Changing a minibinder against ribosomal protein uL10

The target is the bacterial large ribosomal subunit protein uL10.

Target sequence: MAKVEIKQPIVDEIKGYVADAKSAILVDYRGLTVEQDTALRKQLREAGVVYKVYKNTMLNRAFEGTDFAQLASHLEGPTAIAFGIEDATAPARILNNVAKTAPALEFKGGVVEGTYYDAEGVKLVANIPSREVLISNLLGSLQSPITNFARVLKQIAEKNEEVA

Starting binder, 74 residues: SLKEEFKEVFEKLDETDEPIREARERAEKEGSKERNLEFLLLLVEKLKKMSKKNPAYIPLYIAVIEAYEELKSQ

A model of the two together, with the target as the first chain:
Amino acid sequence: MAKVEIKQPIVDEIKGYVADAKSAILVDYRGLTVEQDTALRKQLREAGVVYKVYKNTMLNRAFEGTDFAQLASHLEGPTAIAFGIEDATAPARILNNVAKTAPALEFKGGVVEGTYYDAEGVKLVANIPSREVLISNLLGSLQSPITNFARVLKQIAEKNEEVA
Amino acid sequence: SLKEEFKEVFEKLDETDEPIREARERAEKEGSKERNLEFLLLLVEKLKKMSKKNPAYIPLYIAVIEAYEELKSQ
């Protein structure tokens, strides 16, 4: 039983992330120094982003039947994947910031909130503020139709701020 | 500003998209979670299509999805 699980568990592990993720960004990580890779992994981990290198065949199998299947054409050559679990834009934002000082890091493409973006589209997503900032700007742009909803979101944001 | 950009898009949708305007009006009158989710879902569907044609809508599209998911989890 355990040996069967070893062969299948990698695909099942990816499927677990796929089921939970709001986004996934594919990058080519070749040419990163050990120091750059360590710093990148630390920043992603601190943001709750799952960053892994998997065989392309395993990613392909895990993506079948999901929105992430749109990434299939990018599953060639060395591939790392960053899953955004809590913040859909965090993977793109952190990867893009690292790419500013580590130009060897290149976007292949991504799926964010069910929508496919090519490498240039992922760079646009990377410039989108964090979830909290987006919600704050959305709340500030609403006048009346969501007033009760805006009040609930503000109370939740204030609780998180107080706890943190 | 991002806030002003969002406001301008909402105003245009309210003027040009009757289902969205009607859903906003219902949400405003009733203020219930159900009406707010109904309005947000219509926005999500519309902004998804708009953002595929014009990347300038991507920030608002993602913002509305995040708000929808947050309210739904209440």

All structures and binding outcomes here come from computational prediction, and none has been measured.

The first trial changes the binder by Lys48Leu/Tyr61Phe/Ala67Met/Glu69His. On the target, Lys48 grazes Thr115, Tyr61 hydrogen-bonds to Thr115, Ala67 brushes Leu138 and Phe149, and Glu69 lies near the like-charged Glu113. Predicted binding comes out far weaker than for the starting design, which remains the incumbent, the best design so far. No reliable pose emerges, so there are no new contacts to read and no single change to blame.

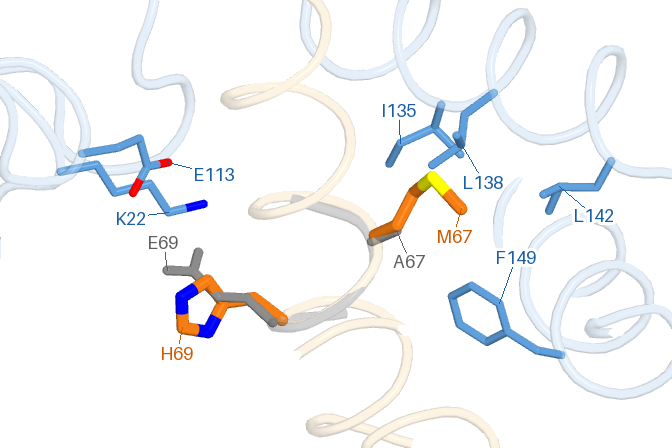
Ala67Met and Glu69His are laid onto the earlier pose near target Lys22, Glu113, Leu138 and Phe149, with old side chains gray, new ones orange and target residues blue. These views use one predicted model apiece and draw its polar contacts as dashes; the text follows the consensus of the predictions, so the two can differ.

The binder is next altered by Lys7Arg/Phe10Ile/Asn36Tyr/Ile58Leu. Lys7 rests on target Ser141, Phe10 on target Leu138, Ser141 and Leu142, Asn36 on target Phe149, and Ile58 on target Tyr117 and Ile128. The predicted grip tightens, and this variant becomes the incumbent. Arg7 and Leu58 keep the same partners, Ile10 touches more lightly, and Tyr36 covers target Ile146 as well as Phe149. Elsewhere, binder Glu11 gains a hydrogen bond to target Gln143, while binder Tyr61 loses its own. An aromatic ring plausibly suits the nonpolar patch better than asparagine does, but the changes share the credit.

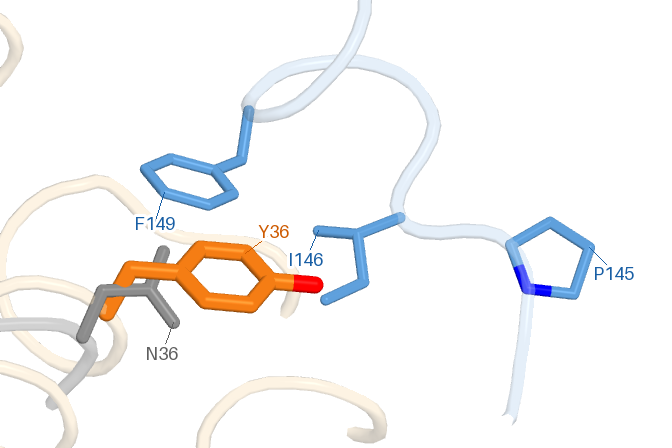
Asn36Tyr is shown with target Pro145, Ile146 and Phe149.

Another set of changes is made to the binder: Glu11Leu/Leu40Trp/Ala67Tyr/Glu69Gln. On the target, Glu11 hydrogen-bonds to Gln143, Leu40 lies against Phe149, Ala67 skims Ile135, Leu138, Phe149 and Leu153, and Glu69 forms a salt bridge with Lys22, though still near Glu113. The predicted outcome is a steep decline, and the incumbent stays. The complex cannot be placed with confidence. Crowding by the large rings and loss of polar pairing are both possible causes.

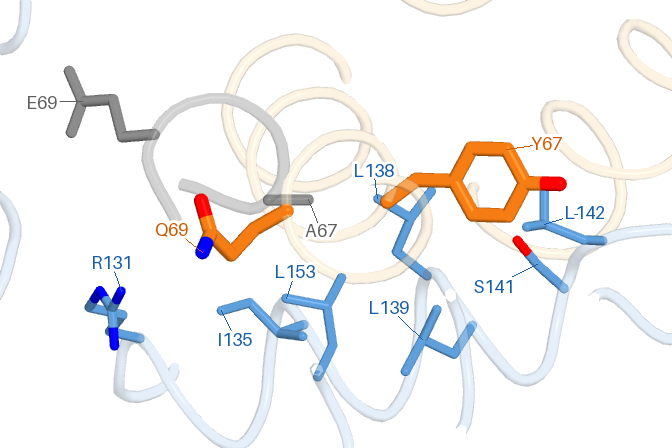
Glu69Gln and Ala67Tyr are laid onto the earlier pose near target Arg131, Ile135, Leu138 and Leu153.

Glu66Gly removes a side chain from the binder's fourth helix. Glu66 forms salt bridges with target Lys22 and Arg131 and packs on target Arg131 and Ile135, but sits close to the acidic target Glu113. Carrying this change, the binder is improved in predicted binding and becomes the incumbent. Gly66 only brushes Arg131 and Ile135, and the pose shifts, bringing binder Leu2 onto target Leu134 and binder Phe6 onto target Val152. Removing bulk and a repulsive charge may let the helix settle better, so even a residue that makes salt bridges can be a net cost.

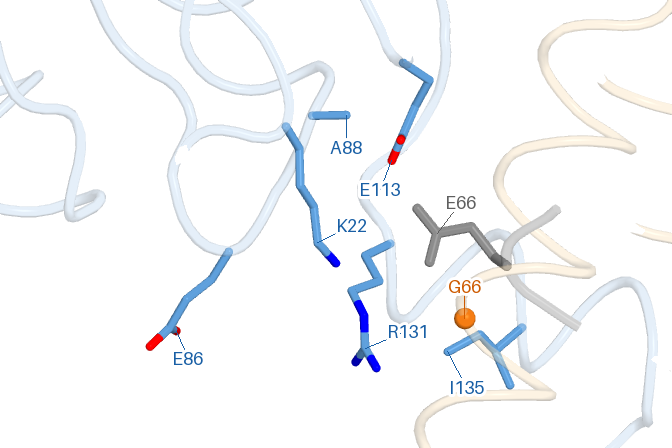
Glu66Gly is shown with target Lys22, Glu113, Arg131 and Ile135.

The next trial is Glu11Met/Ser51Asp/Pro59Val/Tyr61Phe. On the target, Glu11 now grazes Ile156 and Asn160, Ser51 grazes Thr115, Pro59 packs against Ile128, and Tyr61 lies on Glu113 and hydrogen-bonds to its backbone. In this binder, the changes sharply reduce predicted binding and are dropped. The pose moves, Met11 stays peripheral and Asp51 has no steady partner. Val59 and Phe61 keep their packing, but Phe61 lacks the hydroxyl for the hydrogen bond, which may be part of the cost.

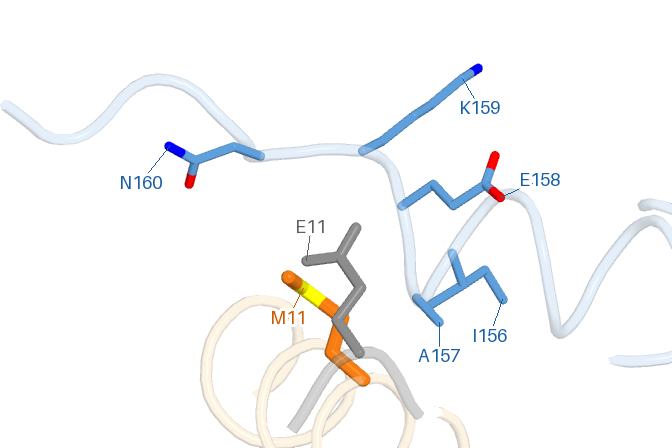
Glu11Met is shown with target Ile156, Lys159 and Asn160.

Binder Gly66 lightly touches target Arg131 and Ile135. Swap in Gly66Ala and the design ends up a weaker binder in the prediction, so glycine stays. Ala66 packs on Ile135, but binder Ala63 loses target Leu138, and binder Glu69 comes near the like-charged target Glu113. Alanine normally favors a helix more than glycine does, yet here both it and glutamate trail glycine, suggesting that even a methyl group hinders a close approach.

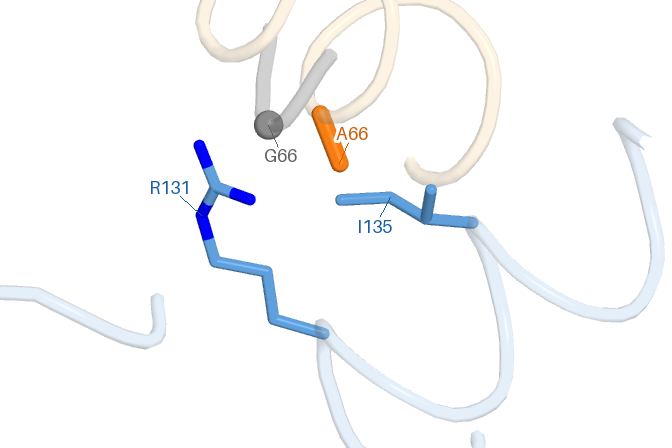
Gly66Ala is shown with target Arg131 and Ile135.

Glu11Ala shortens a binder side chain that only skims target Ile156 and Asn160. With this change, predicted binding comes out about equal to that of the incumbent, which is retained. Ala11 makes no lasting contact. The glutamate seems dispensable in this pose, so its loss probably does not explain the earlier decline with Glu11Met and its companions.

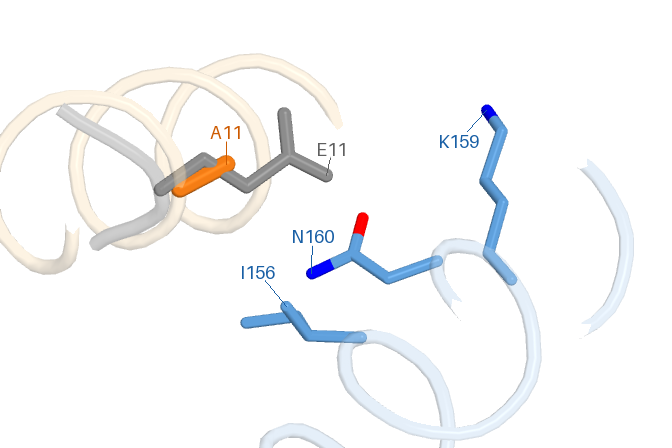
Glu11Ala is shown with target Ile156, Lys159 and Asn160.

The binder is altered by Glu4Arg, reversing a charge that pairs with target Lys159. Its predicted grip stays much as it was, and the incumbent stands. Arg4 finds no steady partner, and binder Lys3 is no longer near the like-charged target Arg151. The salt bridge may have been worth little, as exposed ones often are, or the relieved repulsion may offset its loss.

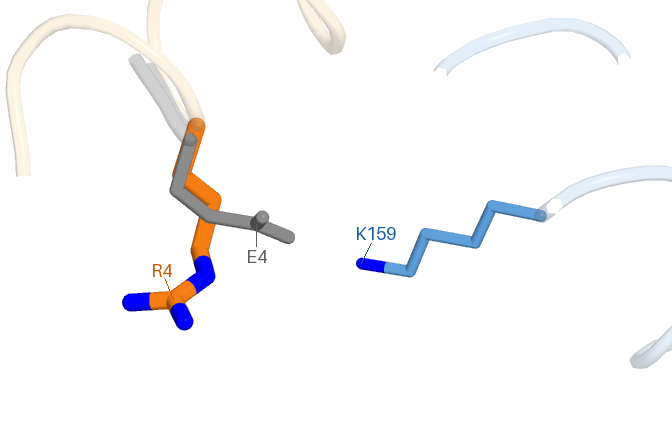
Glu4Arg is shown with target Lys159.

A change is made to the binder's fourth helix: Ala63Trp, where alanine nestles against target Leu134 and Leu138. The predicted outcome is a severe decline, and Ala63 is kept. No dependable pose is found. Although tryptophan is hydrophobic like these leucines, a site that a methyl group already reaches probably has no room for its double ring.

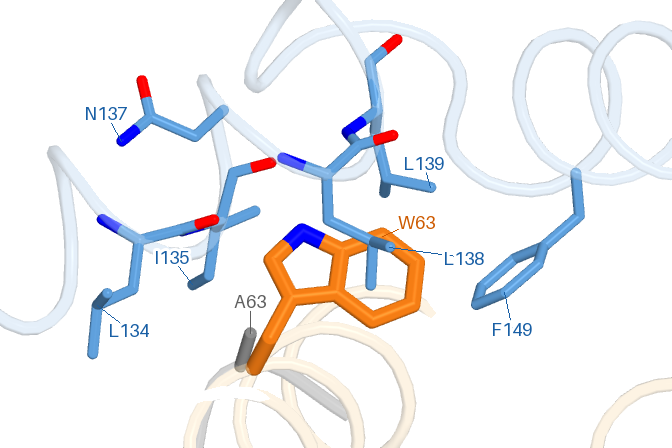
Ala63Trp is laid onto the earlier pose near target Leu134, Ile135, Leu138 and Phe149.

Glu69Phe replaces a binder residue that now forms salt bridges with target Lys22 and Arg131. Carrying it, the binder is greatly impaired in predicted binding, and the change is discarded. Again the model settles on no trustworthy arrangement. A nonpolar ring cannot balance these positive charges, so an acid is probably needed here. That fits the earlier histidine and glutamine variants, although they carried other changes.

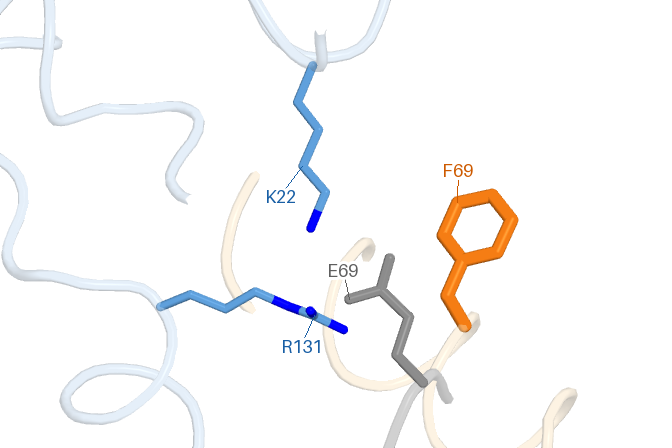
Glu69Phe is shown with target Lys22 and Arg131.

Leu2Ala trims a residue in the binder's first helix that packs against target Leu134, Asn137 and Leu138. In this binder, the change reduces predicted binding, so leucine is retained. Ala2 only grazes Asn137, and as the pose shifts, binder Phe6 leaves target Val152 and binder Arg7 leaves target Ile156, with new packing around target Asn137 and Ser141. A longer nonpolar side chain seems to anchor this end of the helix.

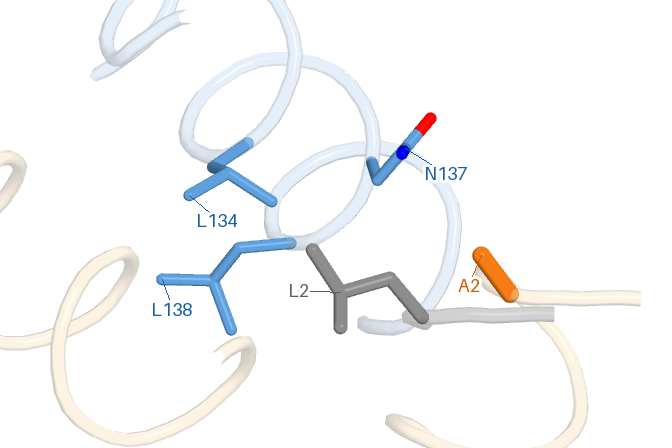
Leu2Ala is shown with target Leu134, Asn137 and Leu138.

On the target, binder Lys3 rests on Leu138 near the like-charged Arg151, Ile10 on Ile156, and Pro59 on Ile128, while binder Tyr61 packs on Glu113 and hydrogen-bonds to its backbone. Swap in Lys3Trp/Ile10Met/Pro59Trp/Tyr61His and the design ends up a far weaker predicted binder, leaving the incumbent in place. There is no credible pose to inspect. The tryptophans may crowd the interface, but their effects cannot be separated from the rest.

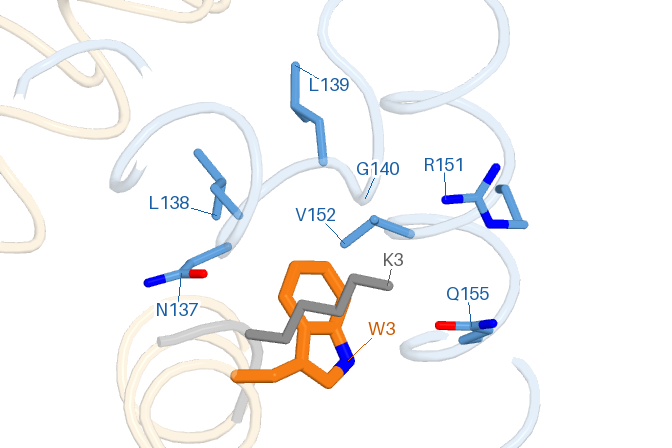
Lys3Trp is laid onto the earlier pose near target Asn137, Leu138, Arg151 and Val152.

Ile65Lys changes a nonpolar binder residue lying against target Glu113. With it, predicted binding comes out stronger, and the variant becomes the incumbent. Lys65 forms a salt bridge with Glu113, likely suiting the carboxylate better than isoleucine did. Neighboring contacts also appear: binder Pro55 packs on target Tyr117, binder Leu58 reaches Glu113, and the backbone of binder Gly66 hydrogen-bonds to target Arg131.

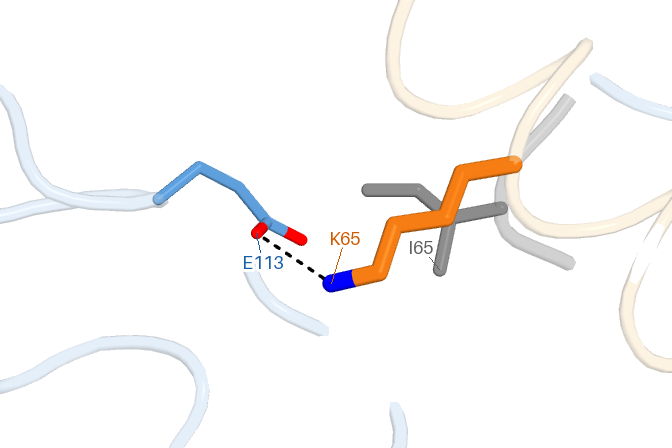
Ile65Lys is shown with target Glu113.

The binder is altered by Lys3Pro, where lysine now leans on target Ser141. Its predicted grip is essentially unchanged, and Lys3 stays. Pro3 packs on target Asn137 and Ser141, and binder Arg7 and Glu11 pick up contacts with target Ser144, to no evident benefit. Proline is probably tolerated because the first turn of a helix does not need the backbone NH that it lacks.

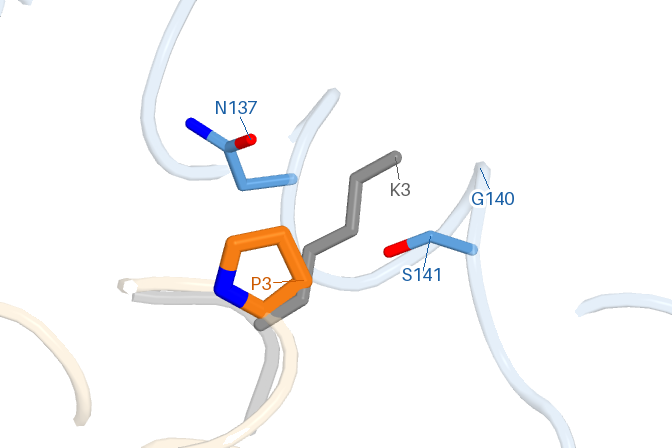
Lys3Pro is shown with target Asn137, Gly140 and Ser141.

Further changes are made to the binder: Gly31Pro/Leu40Tyr/Pro59Leu/Ala63Gly. On the target, Gly31 brushes Val152, Leu40 packs on Phe149, Pro59 on Ile128, and Ala63 on Leu134 and Leu138. The predicted outcome is a large decline, and none is carried forward. Pro31 grazes target Lys159, Tyr40 adds a hydrogen bond to the backbone of target Ile146, and Leu59 extends to Leu134, while Gly63 retains only faint contact. Lost packing at position 63 or proline strain in the binder's loop could outweigh the additions, but neither is isolated.

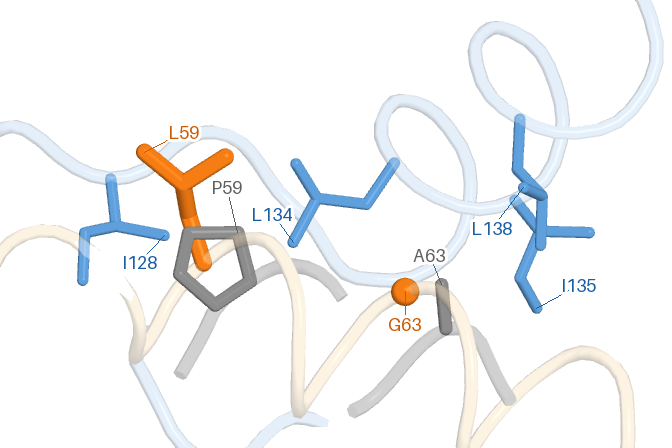
Ala63Gly and Pro59Leu are shown with target Ile128, Leu134, Ile135 and Leu138.

Next comes Arg24Glu/Lys52Trp/Tyr61Trp/Glu69Arg. On the target, Arg24 has no steady partner, Lys52 skims Gly114 and Thr115, Tyr61 lies on Glu113, and Glu69 pairs with Lys22 and Arg131. Carrying these changes, the binder is heavily impaired in predicted binding, and the incumbent holds. Glu24, Trp52 and Trp61 add no partners. Arg69 forms a salt bridge with Glu113 but puts positive charge beside Lys22, and the shifted pose loses packing by binder Pro55 and Leu58. The charge reversal is a likely contributor, given the other replacements of Glu69.

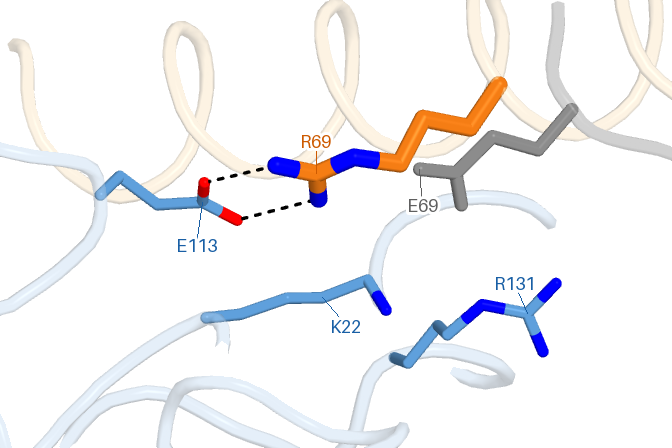
Glu69Arg is shown with target Lys22, Glu113 and Arg131.

Leu2Met replaces a leucine that now packs on target Asn137. In this binder, the change does not appreciably alter predicted binding, and leucine stays. Met2 reaches target Leu134 and Leu138 as well, and binder Phe6 gains target Phe149, though binder Arg7 nears the like-charged target Lys159. Together with the alanine result, this suggests that either sizeable nonpolar side chain will serve.

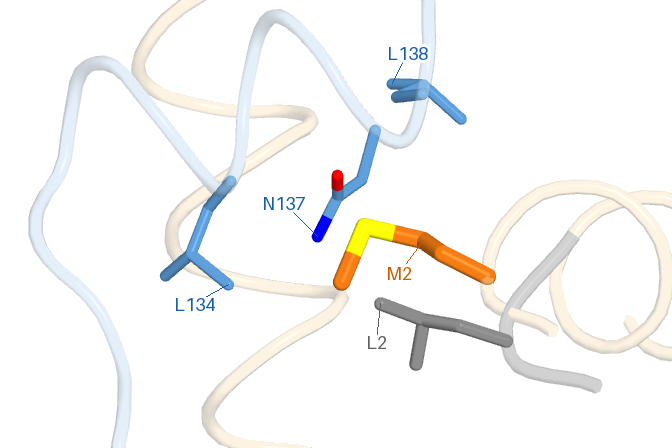
Leu2Met is shown with target Leu134, Asn137 and Leu138, with the old binder laid onto the new pose.

On the target, binder Phe6 packs against Asn137 and Leu138, Arg7 grazes Ser141, Pro55 rests on Tyr117, and Glu70 forms a salt bridge with Arg131. Swap in Phe6Gly/Arg7Val/Pro55Ala/Glu70Pro and the design ends up a much weaker predicted binder, so the incumbent remains. The pose shifts and Val7 meets target Leu142, but Gly6 and Pro70 lose steady contact and Ala55 hardly reaches Tyr117. Lost packing, lost charge pairing and helix disruption by glycine and proline may all contribute.

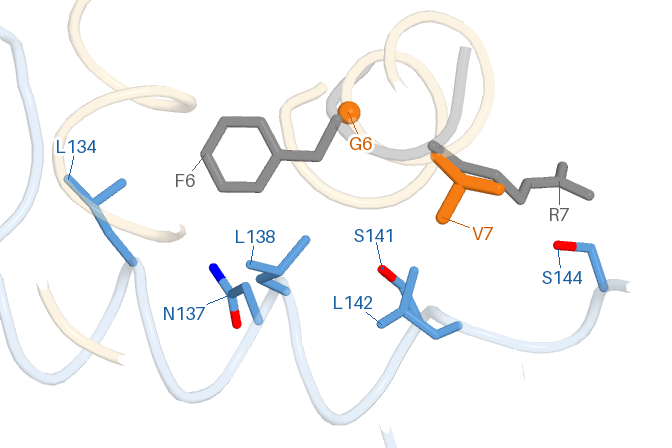
Arg7Val and Phe6Gly are shown with target Asn137, Leu138, Ser141 and Leu142.

The best design overall carries Lys7Arg/Phe10Ile/Asn36Tyr/Ile58Leu/Ile65Lys/Glu66Gly. It is predicted to bind far better than the starting design, with a confidently modelled interface.

Final binder: SLKEEFREVIEKLDETDEPIREARERAEKEGSKERYLEFLLLLVEKLKKMSKKNPAYLPLYIAVKGAYEELKSQ

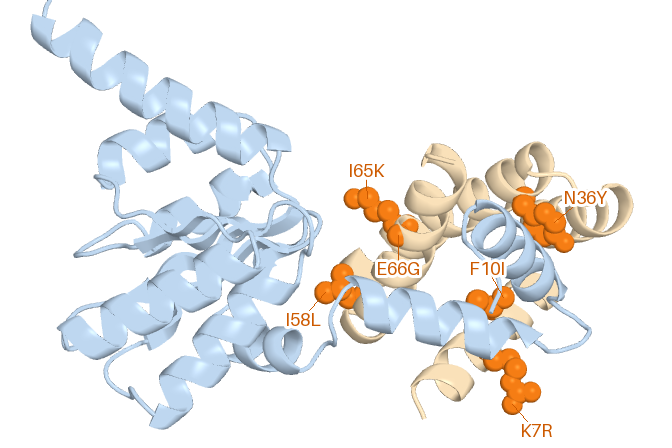
The whole final complex is shown with the target pale blue, the binder pale orange and the side chains that differ from the start as orange spheres.

Against this target, the predictions favor nonpolar packing beside matched charges, carried largely by the binder's fourth helix. Single changes support a small residue such as alanine at binder position 63 against target Leu134 and Leu138, lysine at 65 for target Glu113, glycine at 66 beside target Arg131, glutamate at 69 for target Lys22 and Arg131, and leucine or methionine at 2 near target Asn137.

Other modelled contacts are less directly tested. Binder Phe6, Ile62 and Val64 cover the stretch from target Leu134 to Leu138, binder Ile10 meets target Leu142, and binder Tyr36 and Leu40 cover target Phe149. Binder Pro55, Leu58 and Pro59 lie across target Tyr117 and Ile128, binder Tyr61 rests on target Glu113, and binder Glu70 pairs with target Arg131. Binder positions 3, 4 and 11 each tolerate the replacement tried alone. The predictions argue against bulk at binder position 63, either side chain tried at 66, loss of the acid at 69 and trimming position 2 to alanine.